User: The target is a nuclear transport factor 2 family protein from a Deltaproteobacteria bacterium: MSDTSGALAADREFFKALTDGNGDALNRLLADDFILIDVMRGMEVAKTALVELVGSGQLKFESITPADVHERRYGPTAIVSGRTTMRMRFEQTSVTVQSRYVHIYIEDHGSWRMVSAQGTQIAEG
The starting antibody Fv is: VH: EVQLVQSGGDLVQPGGSLRLSCAVSGFSLQVIDMTWVRQAPGRGLEWVSLIGPDGRTYYADSVKGRFTISRDNSKNTLYLQMNSLRVEDTAVYYCARDAFIFFIHAGMDYWGQGTLVTVSS VL: DIQMTQSPSALSASVGDRVTITCQASQDVGSFLNWYQQKPGKAPKLLIYDSSNRETGVPSRFSGGGSGTDFTFTISSLQPEDIATYYCHQGYSYPSTFGQGTKVELK

Computed backbone of the complex, before any changes:
């Protein structure tokens, strides 16, 4: 139904691109002016930085399990929010985190591209 | 192989200036925070400054306004410009990589060898 | 600024002893607490990150625990090569801060 197209499908492709380390897929899924808010460092992460970090294999998403995913749509804009459990690795250092996230998509000529992302670490339970 | 190789330490007079360098290999300064940590003789470790991939900077109060952290991405080199030096700035200065990426906060996992700065008349 | 209070400042122990060092933060730092080992004339070496995770290559006799404001670092069976000064460090907020250090010596 809605899981084969639209922003929810794009969001699943985004998580798959991260877990596959697929920088080319990520580059196609992100708008050129994409910004991710890195809450922990208090900074903005541009598309080129995220694509390089993931595509080079320096940052690895070993698993991402989304839950409680919701879409809200405002014309050509879609807001996707949910929870994740992620296992992430940088070089030899691994962590497992729970997060709440928001991803904002814009429809452009039948394709949905992510323009903004933010994830916040949450406590388990 | 990640390496941080430091240079630029010297003996200087109070009020003088000095620039420390930290040449980095095995990773790009464009993806990770870099920091300076110092240790006065016989004392503990003191965080001095940090620069992020986006150019944001932070300083310890004891050096704010006198020290400037910077980098040259084309040379993959981190710098600490130290002005208006005081006797209490005498320390071994270490550069370090701060492995803090999104939810990964793995501390300062690679350090330079240290460079002595002595401020005395 | 977040102050890190480390105890004890020094200790002597025999080979094979369990060694425990504590670190207390003046504010909640979550799990953003690291432990470093420093030998004379050397740069610090990261042992434990994010409160309880061993860095690659660090022997299993080293461990860390705690969260919030109260943290512990343990060497389960002290070895001669473990003689060093140990520092806790919070990476939660700037300026990041170190404890004053704990010097571990052989008895």
């Amino acid at each position: 139904m809605s899981d084969t197209s639209g922003a929810l499908a794009a969001d699943r492709e985004f998580f798959k691109a991260l877990t596959d380390g697929n920088g080319d897929a990520l580059n196609r899924l992100l708008a050129d002016d994409f910004i991710l808010i890195d809450v922990m460092r208090g900074m903005e992460v541009a598309k080129t930085a995220l694509v390089e970090l993931v595509g080079s294999g320096q940052l690895k998403f070993e698993s991402i399990t989304p839950a409680d995913v919701h879409e809200r749509r405002y014309g050509p804009t879609a807001i996707v929010s949910g929870r994740t459990t992620m296992r992430m690795r940088f070089e030899q250092t691994s962590v497992t985190v729970q997060s709440r996230y928001v991803h904002i998509y814009i429809e452009d000529h039948g394709s949905w591209r992510m323009v903004s992302a933010q994830g916040t670490q949450i406590a388990e339970g | 192989e990640v390496q941080l190789v430091q240079s630029g330490g010297d003996l200087v007079q109070p009020g003088g200036s000095l620039r420390l360098s930290c040449a980095v290999s095995g990773f790009s300064l464009q993806v990770i925070d870099m920091t300076w940590v110092r240790q006065a003789p016989g004392r503990g470790l003191e965080w001095v400054s940090l620069i992020g991939p986006d150019g944001r900077t932070y300083y310890a109060d004891s050096v704010k306004g006198r020290f400037t952290i910077s980098r040259d991405n084309s040379k993959n080199t981190l710098y600490l410009q130290m002005n208006s030096l005081r006797v209490e700035d005498t320390a071994v200065y270490y550069c370090a990589r701060d492995a803090f990426i999104f939810f990964i906060h793995a501390g300062m996992d690679y350090w330079g060898q240290g460079t002595l700065v002595t401020v005395s008349s | 600024d977040i102050q890190m209070t480390q105890s004890p400042s020094a200790l002597s122990a025999s080979v094979g002893d369990r060694v425990t060092i504590t670190c207390q933060a003046s504010q909640d730092v979550g799990s953003f607490l690291n432990w470093y080992q420093q030998k004379p004339g050397k740069a610090p070496k990261l042992l434990i990150y994010d409160s309880s995770n061993r860095e690659t290559g660090v022997p299993s006799r080293f461990s860390g625990g705690g969260s919030g404001t109260d943290f512990t670092f343990t060497i389960s069976s002290l070895q001669p090569e473990d003689i060093a000064t140990y520092y806790c460090h919070q990476g939660y907020s700037y300026p990041s801060t170190f404890g004053q250090g704990t010097k571990v010596e052989l008895k």
How does it sit?

Model: CDR-H3 lays VH Ile101, Phe102, Phe103 and Ile104 across a largely hydrophobic surface, while VH Asp33 and Arg97 form salt bridges with target Arg41 and Glu91. All structures and outcomes here are computed, without experimental support. Numbering is sequential along each chain, and residues not marked VH or VL are the target's.

User: Is the first trial, VH proline 53 to leucine, VH phenylalanine 100 to asparagine and VL tyrosine 94 to aspartate, likely to hurt binding?

Model: No, it is predicted to help, and becomes the working design. VH Leu53 only grazes Met43, VH Asn100 gives up the ring's contact with Met40 and the backbone hydrogen bond to Arg41, and VL position 94 still lacks a steady partner. A new hydrogen bond links VH Gln30 to Glu52, but the contacts hardly explain the gain.

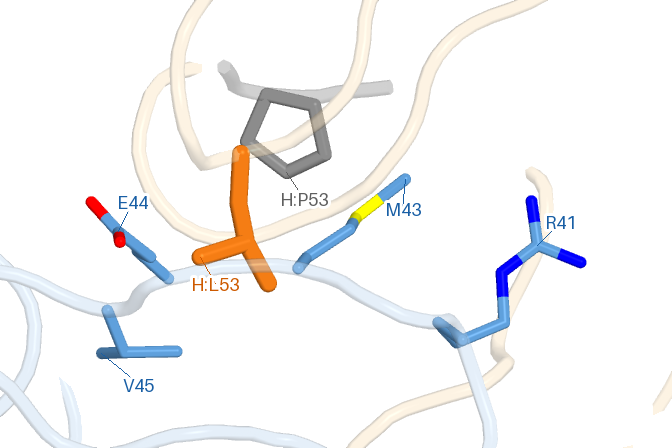
VH proline 53 to leucine near Arg41, Met43, Glu44 and Val45, with the old side chain gray, the new orange and target residues blue. In every panel, a dashed line is a polar contact in that particular model; the discussion ignores those that don't recur across predictions.

User: What do VH aspartate 33 to alanine and VH phenylalanine 102 to leucine do?

Model: Improvement, as predicted, so both join the working design. VH Ala33 cannot pair with Arg41, but VH Asp98 takes over that salt bridge. VH Leu102 covers less than the ring did, yet keeps Leu36 and Met88 and adds a backbone hydrogen bond to Asp38. The smaller side chains may let the loops settle better.

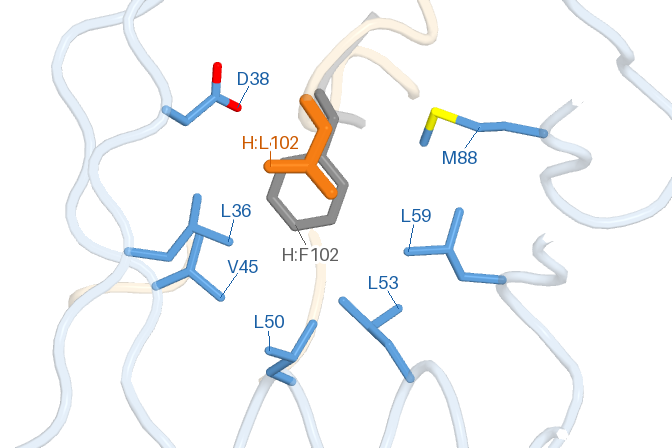
VH phenylalanine 102 to leucine among Leu36, Asp38, Val45 and Met88.

User: Could VH glutamine 30 to phenylalanine with VH valine 31 to threonine weaken the interaction?

Model: Unlikely; the prediction is stronger binding, and both carry forward. VH Phe30 trades the Glu52 hydrogen bond for a broad contact along the helix at Thr48, Ala49 and Glu52. VH Thr31, branched like valine, stays against Glu52 and Leu53 while adding a hydrogen bond to Gln58. Either mutation could be responsible.

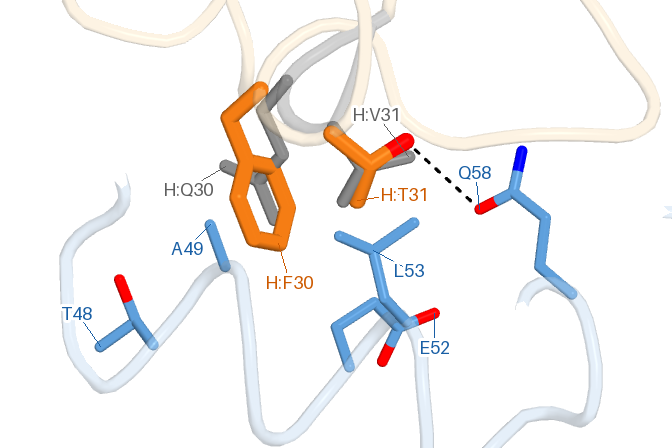
VH glutamine 30 to phenylalanine and valine 31 to threonine beside Thr48, Ala49, Glu52, Leu53 and Gln58.

User: Say we introduce VH phenylalanine 103 to tyrosine, VH isoleucine 104 to phenylalanine and VL glycine 91 to aspartate. Gain, loss or no real change?

Model: No real predicted change, so the working design stays. VH Tyr103 hydrogen-bonds to Ser99 but leaves Gly119 and Thr120, and VH Phe104 extends to Leu59, Arg89 and Thr93. VL position 91 has no lasting contact either way. Losses elsewhere, including VH Leu102 against Asp38, may offset the additions.

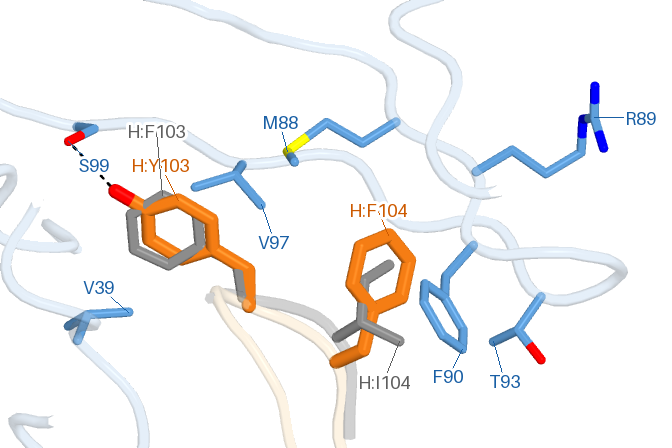
VH phenylalanine 103 to tyrosine and isoleucine 104 to phenylalanine near Met88, Phe90, Val97 and Ser99.

User: Would VH phenylalanine 27 to glutamate and VH isoleucine 32 to valine hurt?

Model: Yes, badly, according to the prediction. VH Glu27 loses a faint contact with Gln58, and VH Val32 still meets Phe90. However, VH Phe30 and Thr31 both lose Glu52, suggesting that the original residues support the shape of CDR-H1.

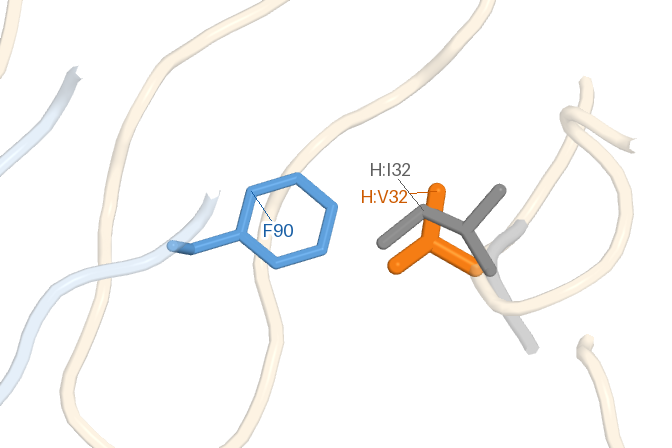
VH isoleucine 32 to valine beside Phe90.

User: A verdict on VH serine 28 to lysine, phenylalanine 103 to tyrosine and isoleucine 104 to phenylalanine: what is the effect?

Model: None to speak of is predicted, and nothing is kept. VH Lys28 rests against Glu52, which serine only brushed. VH Phe104 again spreads farther, but VH Tyr103 lacks the Ser99 bond, and VH Leu102 loses its packing against Leu36, Asp38 and Met88. The larger residues may gain ground at their neighbor's expense.

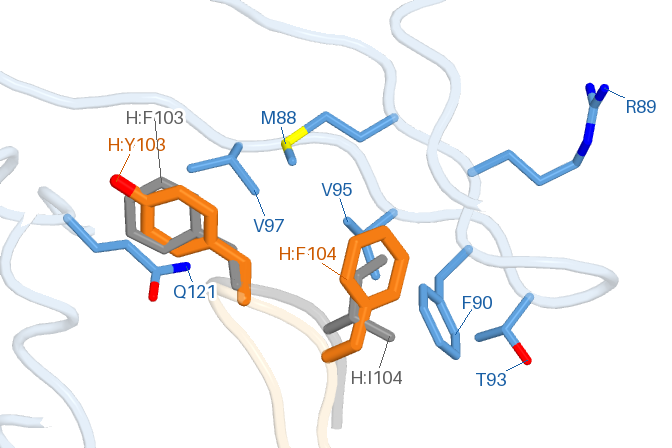
VH phenylalanine 103 to tyrosine and isoleucine 104 to phenylalanine near Met88, Phe90, Val95 and Gln121.

User: Could VH leucine 50 to proline, aspartate 54 to tyrosine and phenylalanine 103 to asparagine weaken binding?

Model: Yes, a large loss is expected. VH Asn103 retains only Met88 and Val97 from the ring's broad hydrophobic seat. VH Tyr54 exchanges a hydrogen bond to the Glu44 backbone for one to Asp38, and VH Arg56 loses its Glu44 salt bridge. VH Pro50 no longer brushes Arg41 and Met43, and might distort its own strand.

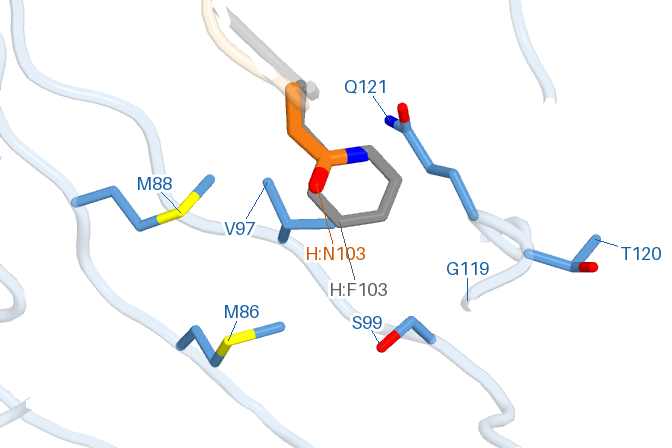
VH phenylalanine 103 to asparagine near Met86, Met88, Val97 and Gln121.

User: Suppose we make VH leucine 53 to lysine and aspartate 98 to phenylalanine. Gain, loss or neither?

Model: A large predicted loss. VH Lys53 keeps Val45 but leaves Met43, and VH Phe98 gives up the Arg41 salt bridge without finding another partner. Adding charge beside a hydrophobic patch and removing it beside an arginine could both be costly.

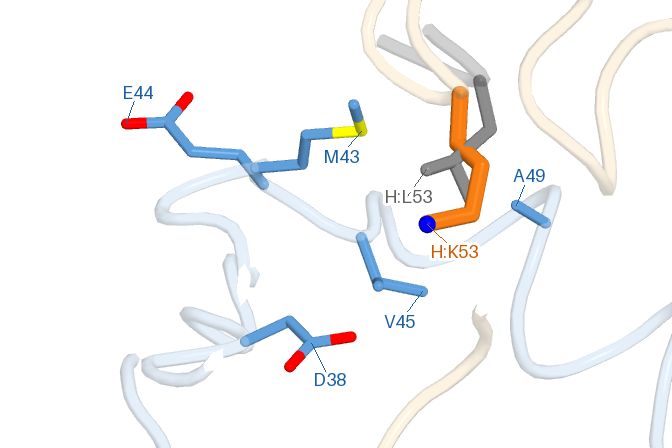
VH leucine 53 to lysine near Met43, Glu44 and Val45.

User: Are VH arginine 97 to serine and leucine 102 to threonine likely to hurt?

Model: Yes, predicted binding falls sharply. The variant cannot be placed reliably, so its contacts are unknown. Serine cannot reproduce the Glu91 salt bridge, and threonine offers Leu36 and Met88 less hydrophobic surface, which may remove anchors on both sides.

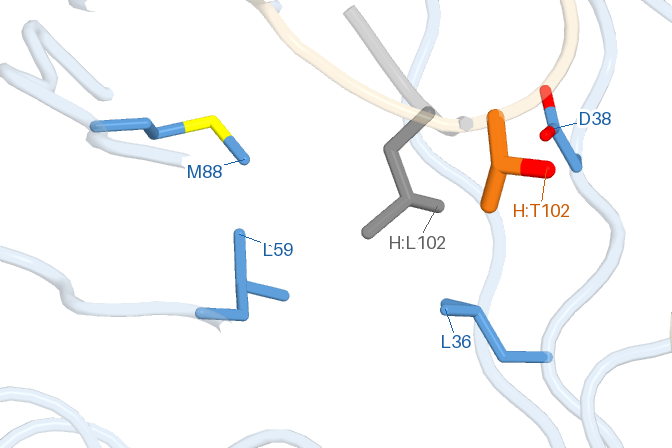
VH leucine 102 to threonine, with the variant laid onto the earlier design's pose, near Leu36, Asp38 and Met88.

User: What follows from VH arginine 97 to tyrosine and VL threonine 56 to arginine?

Model: Decline, in the prediction. VH Tyr97 keeps Phe90 but replaces the Glu91 salt bridge with a hydrogen bond, while VL Arg56 makes fuller contact with Gln92. The missing charge may matter, particularly with VH Asp109 close to Glu91 in the working design.

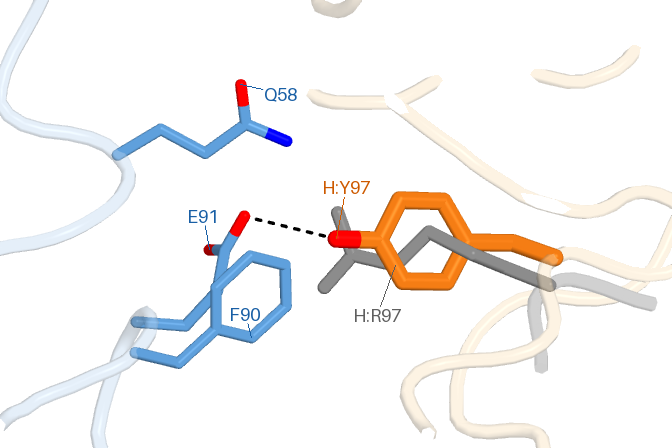
VH arginine 97 to tyrosine near Gln58, Phe90 and Glu91.

User: Could VH serine 28 to histidine and leucine 102 to histidine weaken the interaction?

Model: Yes, the modelled binding is weaker. VH His28 leans on Glu52, and VH His102 keeps Met88 and adds a further hydrogen bond to Asp38. But it leaves Leu36, and VL Phe32 loses Met40. The extra polar contact apparently cannot repay the lost hydrophobic ones.

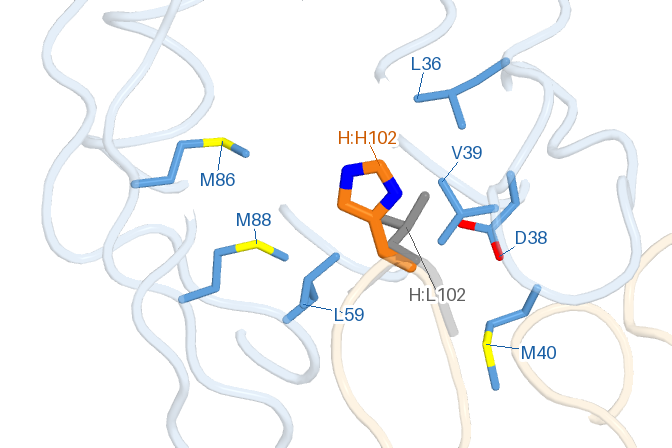
VH leucine 102 to histidine near Leu36, Asp38, Met40 and Met88.

User: Say we try VH threonine 31 to serine and isoleucine 101 to valine. Gain, loss or no change?

Model: Loss, and the predicted drop is steep. VH Ser31 keeps Leu53 but loses Glu52 and the Gln58 hydrogen bond, while VH Val101 keeps Phe90 but no longer reaches Leu53. Each mutation removes just a methyl group, suggesting a close fit along the helix.

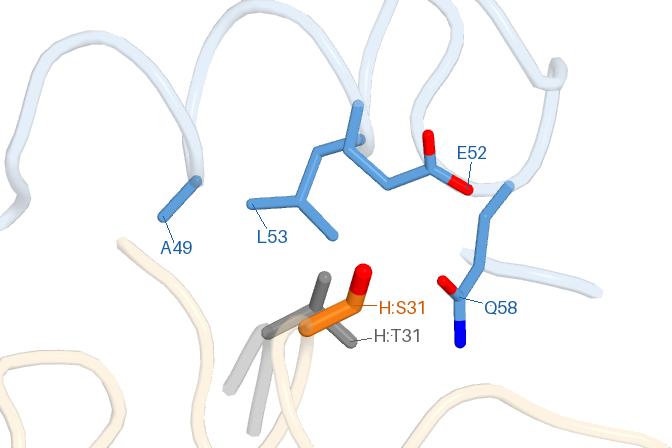
VH threonine 31 to serine near Ala49, Glu52, Leu53 and Gln58.

User: Would VH arginine 97 to glycine and leucine 102 to methionine hurt?

Model: Yes, predicted binding is much poorer, and the antibody shifts position. VH Gly97 loses Phe90 and Glu91, while VH Met102 leaves Leu36, Asp38 and Met88 for Leu53. With the whole interface moving, neither mutation can be singled out.

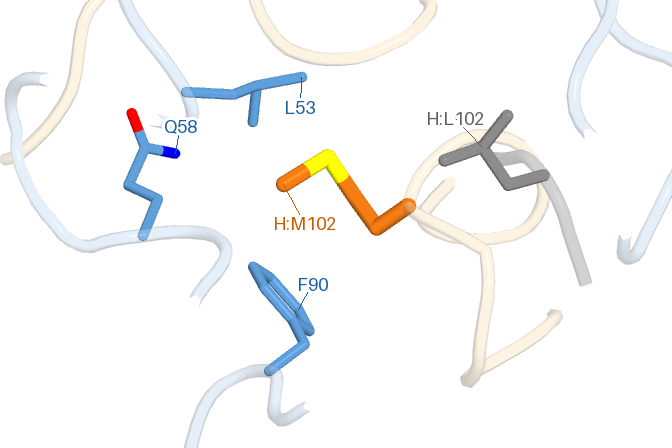
VH leucine 102 to methionine, with the old binder laid onto the new pose, near Leu53, Gln58 and Phe90.

User: A verdict on VH leucine 53 to asparagine, phenylalanine 103 to leucine and histidine 105 to tyrosine?

Model: Decline, predicted to be large. VH Asn53 loses Met43 and only skims Val45, VH Leu103 holds just Val97, and VH Tyr105 touches Met40 as histidine did. As with asparagine earlier, a smaller residue at VH 103 seems to leave its seat underfilled.

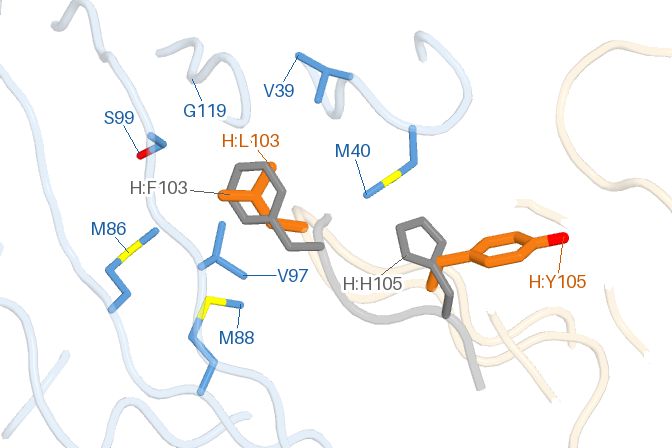
VH phenylalanine 103 to leucine and histidine 105 to tyrosine near Met40, Met86, Met88 and Val97.

User: Which design is best overall?

Model: The working design from the third trial, with a confidently modelled interface and far better predicted binding than the start. It carries VH Phe30, Thr31, Ala33, Leu53, Asn100 and Leu102, plus VL Asp94, which by now pairs with Arg41. Its sequence is: VH: EVQLVQSGGDLVQPGGSLRLSCAVSGFSLFTIAMTWVRQAPGRGLEWVSLIGLDGRTYYADSVKGRFTISRDNSKNTLYLQMNSLRVEDTAVYYCARDANILFIHAGMDYWGQGTLVTVSS VL: DIQMTQSPSALSASVGDRVTITCQASQDVGSFLNWYQQKPGKAPKLLIYDSSNRETGVPSRFSGGGSGTDFTFTISSLQPEDIATYYCHQGYSDPSTFGQGTKVELK

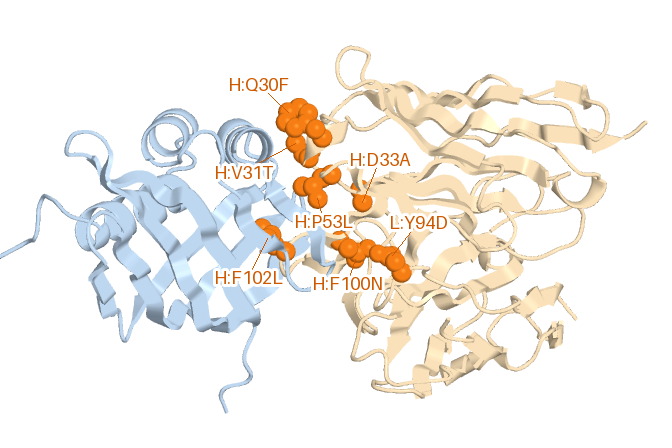
The whole final complex, target pale blue and binder pale orange, with side chains that differ from the start as orange spheres.

User: What does this target want from a binder?

Model: The predictions favor a hydrophobic CDR-H3 core: isoleucine at VH 101 between Leu53 and Phe90, leucine at VH 102 against Leu36 and Met88, an aromatic ring at VH 103 over Met86, Met88 and Val97, and a bulky hydrophobe at VH 104. Around it, they favor VH Phe30 and Thr31 along the helix, VH Leu53 against Met43 and Val45, VH Arg97 opposite Glu91, and VH Asp98 and VL Asp94 opposite Arg41.

They argue against shrinking VH 31, 101 or 103, making VH 53 or 102 polar, removing those salt bridges, or disturbing the residues supporting CDR-H1. Extra bulk at VH 103 and 104 brings no clear predicted benefit. Since the mutations always come in groups, each single-position preference remains an inference.